The target is nuclear transport factor 2 from Dikarya.

Target sequence: MADYTAVAEQFITYYYSTFDKNMPGLSGLYRPNSLLTFESTQTQGANDIAEKLVSLPFQKVEHQVATKDAQPIPGGGIVVLVTGALKVDDSPAPLNFAQTFILLPEGGSYYVSHDIFKLVYPA

Starting minibinder: LERIIRILLDYLEELARRLERSGKPDRFMYVIFYLIRYARRVAKRNGLSKEEYEYVYNEVMREVERVAREYYRRRRQ

In silico complex, binder last:
Amino acid sequence: MADYTAVAEQFITYYYSTFDKNMPGLSGLYRPNSLLTFESTQTQGANDIAEKLVSLPFQKVEHQVATKDAQPIPGGGIVVLVTGALKVDDSPAPLNFAQTFILLPEGGSYYVSHDIFKLVYPA
Amino acid sequence: LERIIRILLDYLEELARRLERSGKPDRFMYVIFYLIRYARRVAKRNGLSKEEYEYVYNEVMREVERVAREYYRRRRQ
């Protein structure tokens, strides 16, 4: 029952490695009912989500994970919260971000049913 | 370096004004990405050293953070 932490750790590593190195490869993590909210704009469906991410106006990016937390949720799912810094196009200083995933089980593995990304600004 | 900072801040103000006219408040992140791209071009065009580029970038990004706070504060009201 504590395997949700290990799943979240493996997912976070895979997600950001794939995002940063082979972003089109992320499409396999999403399903037709998956929902991405990226800076308050919603996109639904694996193909449209992949297109949205590829369309972002940067040539390279590096996610620097600072904190990560996970909790089990009903139905065998996992909610994941990540905070960190996003380095865009070799900029001198990264941008702070937070991202939440909901992972749902499917065929002995997991897919992303919900994905919320935001840049974080000082209040 | 002050002239270069001014150039970038003027661009930030233009992007922020476009954002306001667009009525799409979720687009502030695009302002940041476009400014990052422009800052790199301006730094390269003016032959800035790595240290000069970092100084200019940090000064501009401090203003970006201030603008972001004000932009979102107005939206909460």

All structures and binding effects described here come from computation rather than measurement.

According to the prediction, Y57F leaves the binder no better or worse at holding the target. Binder Y57, on helix 3, lies against target loop residues S91, P92 and A93 and hydrogen-bonds to the A93 backbone. Phenylalanine keeps the packing without the bond, suggesting that the hydroxyl is dispensable. The starting design remains the running best.

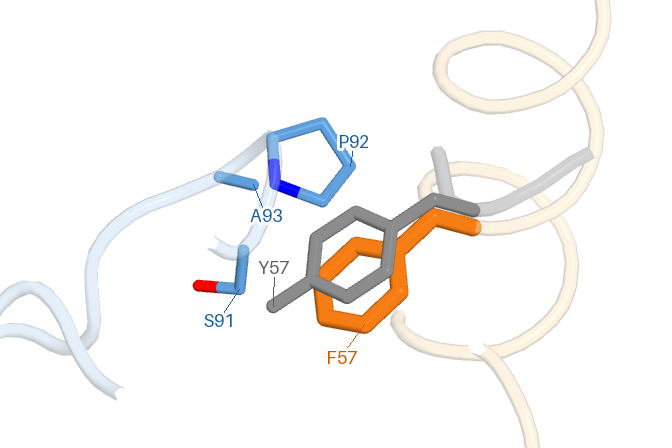
Y57F beside target S91, P92 and A93, with the old side chain gray, the new one orange and target residues blue. These views use one predicted model apiece and draw its polar contacts as dashes; the description keeps to bonds found in a majority of the models.

Given E54D+Y57H, the model expects diminished binding. Both original helix 3 residues touch target P92, and the variant cannot be placed with confidence. A shorter acid and a smaller, more polar ring may cover this loop poorly, but their effects cannot be separated.

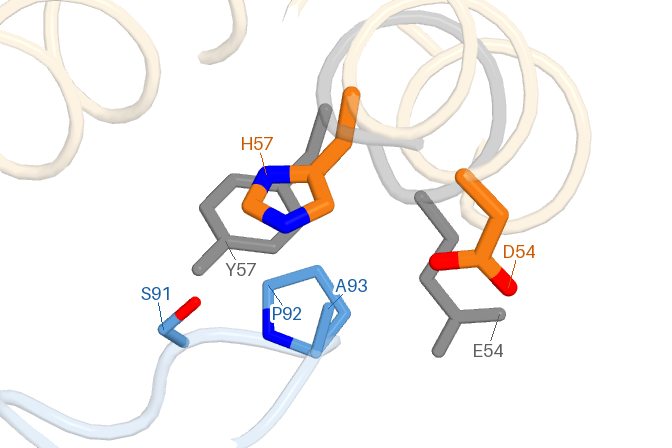
E54D+Y57H near target S91, P92 and A93.

D26R is predicted to bind more loosely than the running best. Binder D26 sits in a loop against target S40. Arginine adds length and reverses the charge, though without a reliable bound structure the cause stays uncertain.

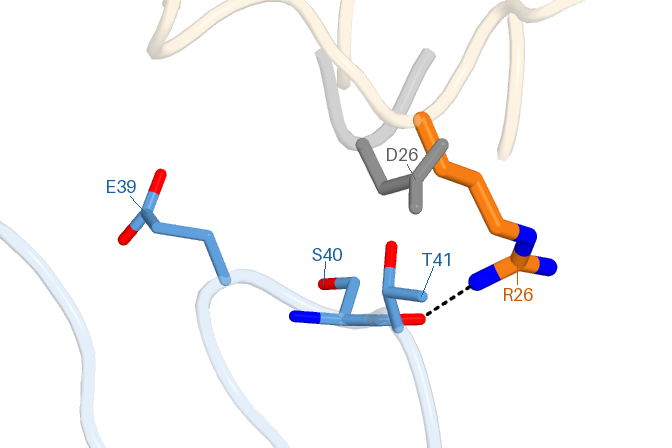
D26R near target E39, S40 and T41.

Once F33M+Y34E is made, the binder should grip about as tightly as the running best does. On helix 2, methionine preserves the packing of F33 against target P57, F58 and V88, and binder M29 now reaches F58. Glutamate gives up the hold of Y34 on P57. A flexible nonpolar side chain seems an adequate substitute at 33, but the pair is not kept.

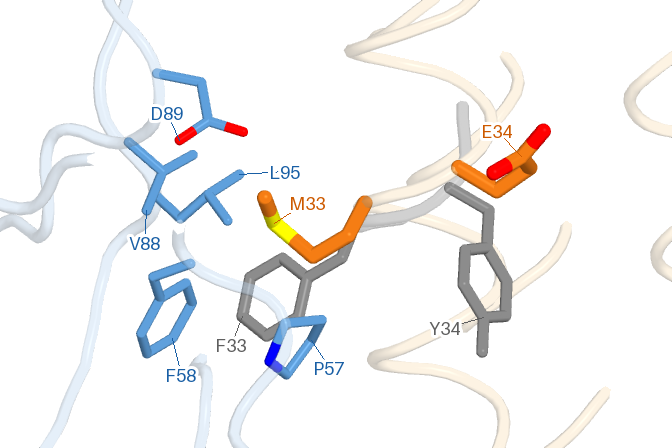
F33M+Y34E with target P57, F58, V88, D89 and L95.

With R40E+N58D, the complex is predicted to weaken. Binder R40, on helix 2, hydrogen-bonds to the backbone of target D89, while N58, on helix 3, only grazes A93. The variant has no dependable placement. Added negative charge near target D89 and D90 may be unwelcome, although either change could be responsible.

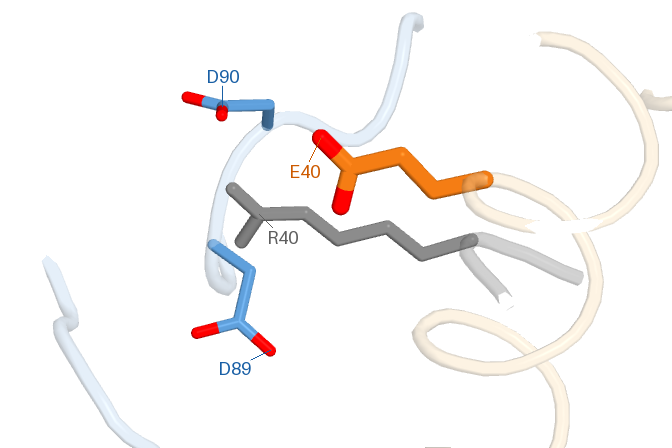
R40E near target D89 and D90.

The prediction is that M29Y+E65Y makes the binder better at holding the target. At 29, on helix 2, tyrosine retains contact with target F38 and E39, loses F117 and L119, and hydrogen-bonds to K52. At 65, on helix 3, glutamate touched only target P122, whereas tyrosine also covers L95 and Y121. Binder I36 meets L95 too. The new bond and the broader nonpolar packing could both contribute, and the pair enters the running best together.

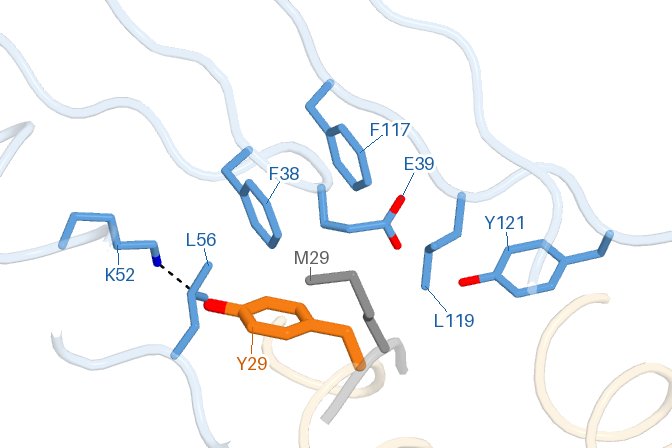
M29Y among target F38, E39, K52, L56, F117, L119 and Y121.

Given M61K, the model expects poorer binding. Binder M61, on helix 3, only brushes target L95. Lysine forms a hydrogen bond to the backbone of target P94, but binder F33 loses contact with L95. That bond perhaps cannot repay the cost of placing a charge beside a nonpolar patch.

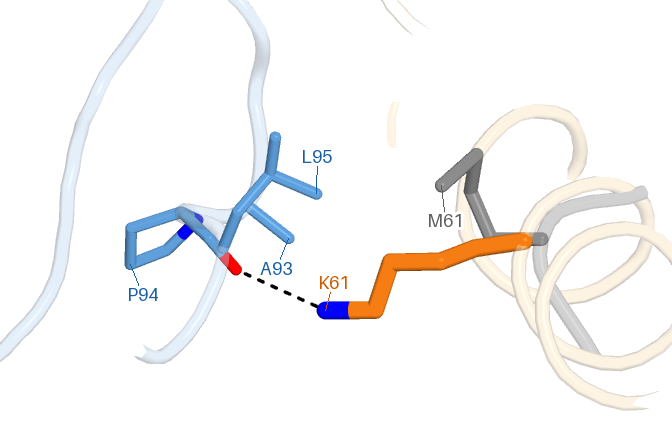
M61K beside target A93, P94 and L95.

Y72Q is probably tighter than the running best, by the prediction. Binder Y72, on helix 3, rests on target Y121 and hydrogen-bonds to E39. Glutamine keeps only the Y121 contact, so the contacts do not explain the gain. The change is carried forward.

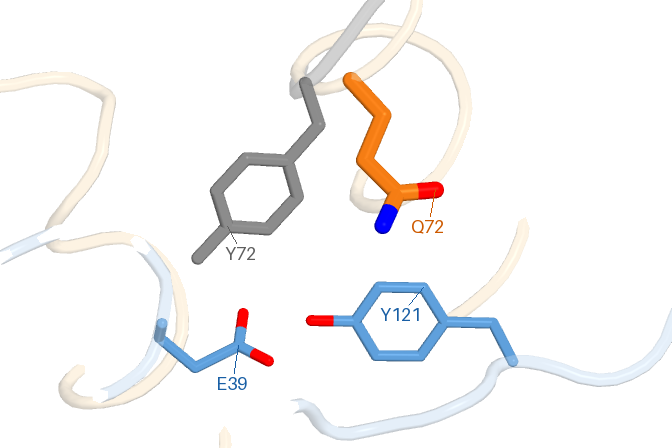
Y72Q with target E39 and Y121.

Once I36H is made, the binder is expected to grip more loosely than the running best does. Binder I36, on helix 2, packs against target L95, and histidine touches both L95 and V88. Binder F33 gains target L86, while R69 loses A123. A polar ring probably suits these aliphatic neighbors less well than isoleucine does.

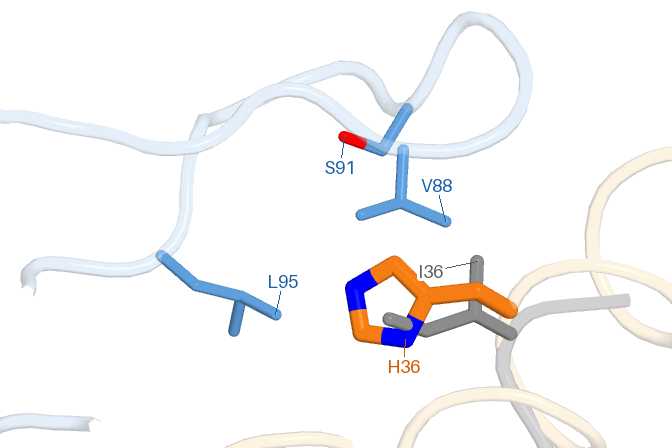
I36H beside target V88, S91 and L95.

Owing to F33Y, the modelled complex weakens. Binder F33 nestles among target P57, F58, V88 and L95. Tyrosine hydrogen-bonds to the P57 backbone but leaves V88 and L95. Binder Y29 picks up target P57 and F58, while Y34 loses P57 and I36 loses L95. Since methionine was tolerated at 33, the likely difficulty is fitting a hydroxyl into an oily site.

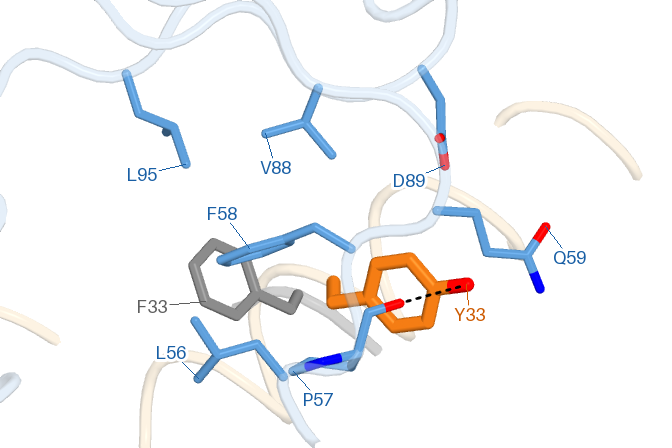
F33Y among target L56, P57, F58, Q59, V88, D89 and L95.

According to the prediction, A68I makes the binder worse at holding the target. Both side chains touch target Y121 from helix 3, but with isoleucine, binder Y65 loses target L95 and Q72 loses Y121. The branched bulk may push these neighbors away from their partners.

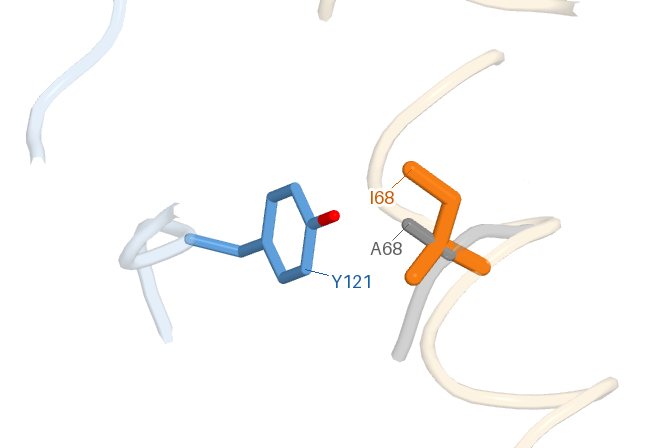
A68I against target Y121.

Given Y29A, the model expects improved binding. Alanine surrenders the tyrosine's packing on target F38 and its hydrogen bond to K52, touching only E39. The preceding binder loop, however, makes new contacts: P25 meets target S40, while D26 packs against F38 and forms a backbone-to-backbone hydrogen bond with E39. Removing bulk apparently lets this loop settle onto the target. A29 replaces Y29 in the running best.

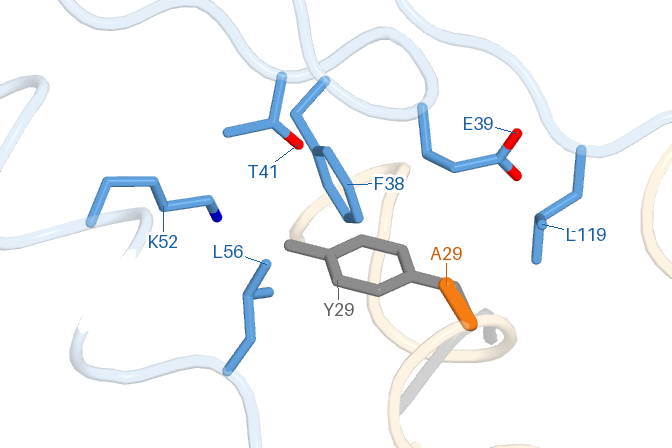
Y29A with target F38, E39, T41, K52, L56 and L119.

Y30E comes out of the prediction as probably looser than the running best. Binder Y30, on helix 2, hydrogen-bonds to target K52 and covers L56 and P57. Glutamate makes a salt bridge with K52 and keeps P57, but loses L56, and the newly gained contacts of binder P25 and D26 disappear. The charge pair seems a poor exchange for a ring that may also help position the loop.

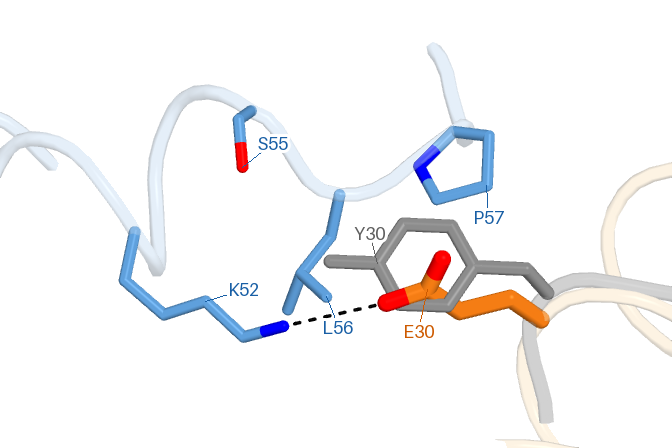
Y30E beside target K52, S55, L56 and P57.

Once I36H is made in the design that now carries A29, the predicted grip is far looser than that of the running best. Histidine retains the isoleucine's contacts with target V88 and L95 and adds S91. Binder F33 gains L86, and Y30 switches its hydrogen bond from target K52 to S55. Again a polar ring appears ill suited here, and the disturbance extends along helix 2.

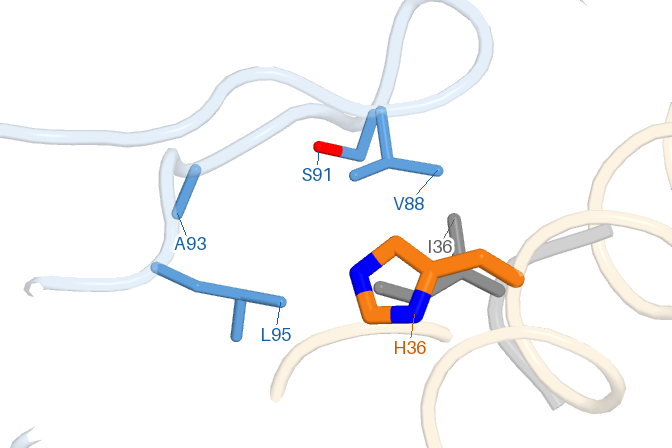
I36H with target V88, S91, A93 and L95.

With A68G, the modelled complex holds together about as well as before. Glycine scarcely reaches target Y121, but binder R69 packs against P122 and Q72 hydrogen-bonds to the L119 backbone. These gains may offset the missing methyl group. The running best keeps alanine.

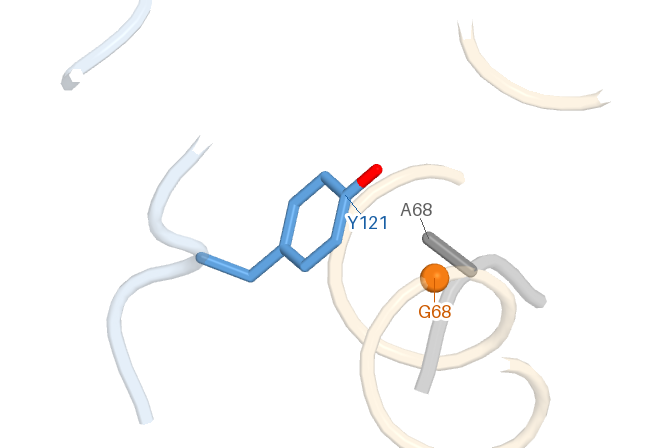
A68G beside target Y121.

The prediction is that R40V makes the binder far worse at holding the target. Binder R40 now only skims target D89 and D90, whereas valine packs against D90 and S91. Binder Y53 gains a hydrogen bond to S91, Y30 gains one to S55, and F33 reaches L86. However, binder E54 loses target P92, and Y57 loses both S91 and P92. Arginine may supply a favorable charge near the acidic loop, and valine may also dislodge that loop from helix 3.

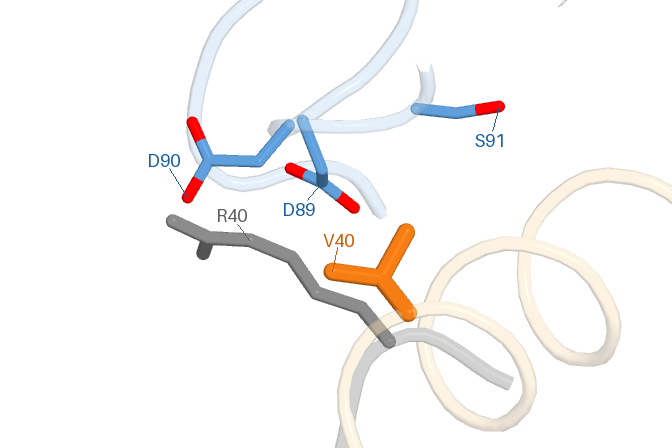
R40V beside target D89, D90 and S91.

Given I36Q+A68W, the model expects diminished binding. Glutamine keeps target L95 but loses V88, while tryptophan touches Y121 as alanine did. Binder F33 also loses V88, and the hydrogen bonds from D26 to the E39 backbone and from Y30 to K52 vanish. Polarity at 36 and bulk at 68 both echo earlier setbacks, but the blame cannot be divided.

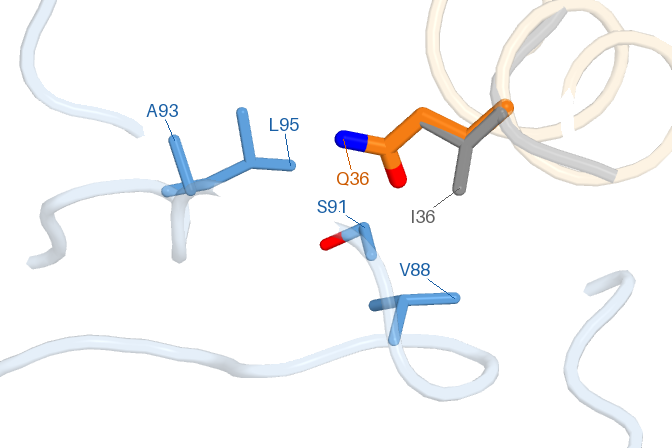
I36Q with target V88, S91, A93 and L95.

The best design overall carries M29A+E65Y+Y72Q. It is predicted to bind far better than the starting design, with a confidently modelled interface.

Final sequence: LERIIRILLDYLEELARRLERSGKPDRFAYVIFYLIRYARRVAKRNGLSKEEYEYVYNEVMREVYRVAREYQRRRRQ

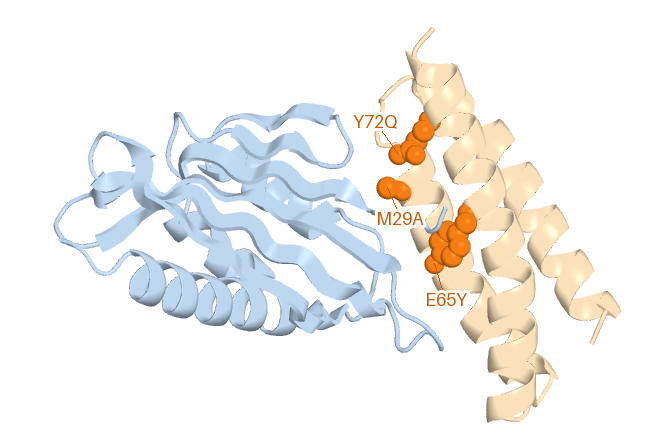
The final complex, with the target pale blue, the binder pale orange and side chains that differ from the start as orange spheres.

For this target, the predictions favor a nonpolar center on helix 2. Binder I32 covers target L95 and Y121, I36 covers V88 and L95, and F33 lies among F38, P57, F58, V88, L95 and L119. Position 33 suits phenylalanine or possibly methionine, and 36 suits isoleucine. Beside this center, tyrosine at 30 combines packing with a hydrogen bond to target K52. A small residue at 29 appears to leave room for binder D26, which in the final model hydrogen-bonds to target E39 and T41 and forms a salt bridge with K52.

On helix 3, the predictions favor tyrosine or phenylalanine at 57 against the target's P92 loop. Around target Y121, they favor alanine or glycine at 68 and glutamine at 72, alongside Y65, whose own contribution was never isolated. Arginine is worth keeping at 40, near the target's acidic loop. The changes to avoid are polar groups at 33 or 36, bulk at 68, arginine at 26, glutamate at 30 and lysine at 61, even where they offer a new hydrogen bond or salt bridge.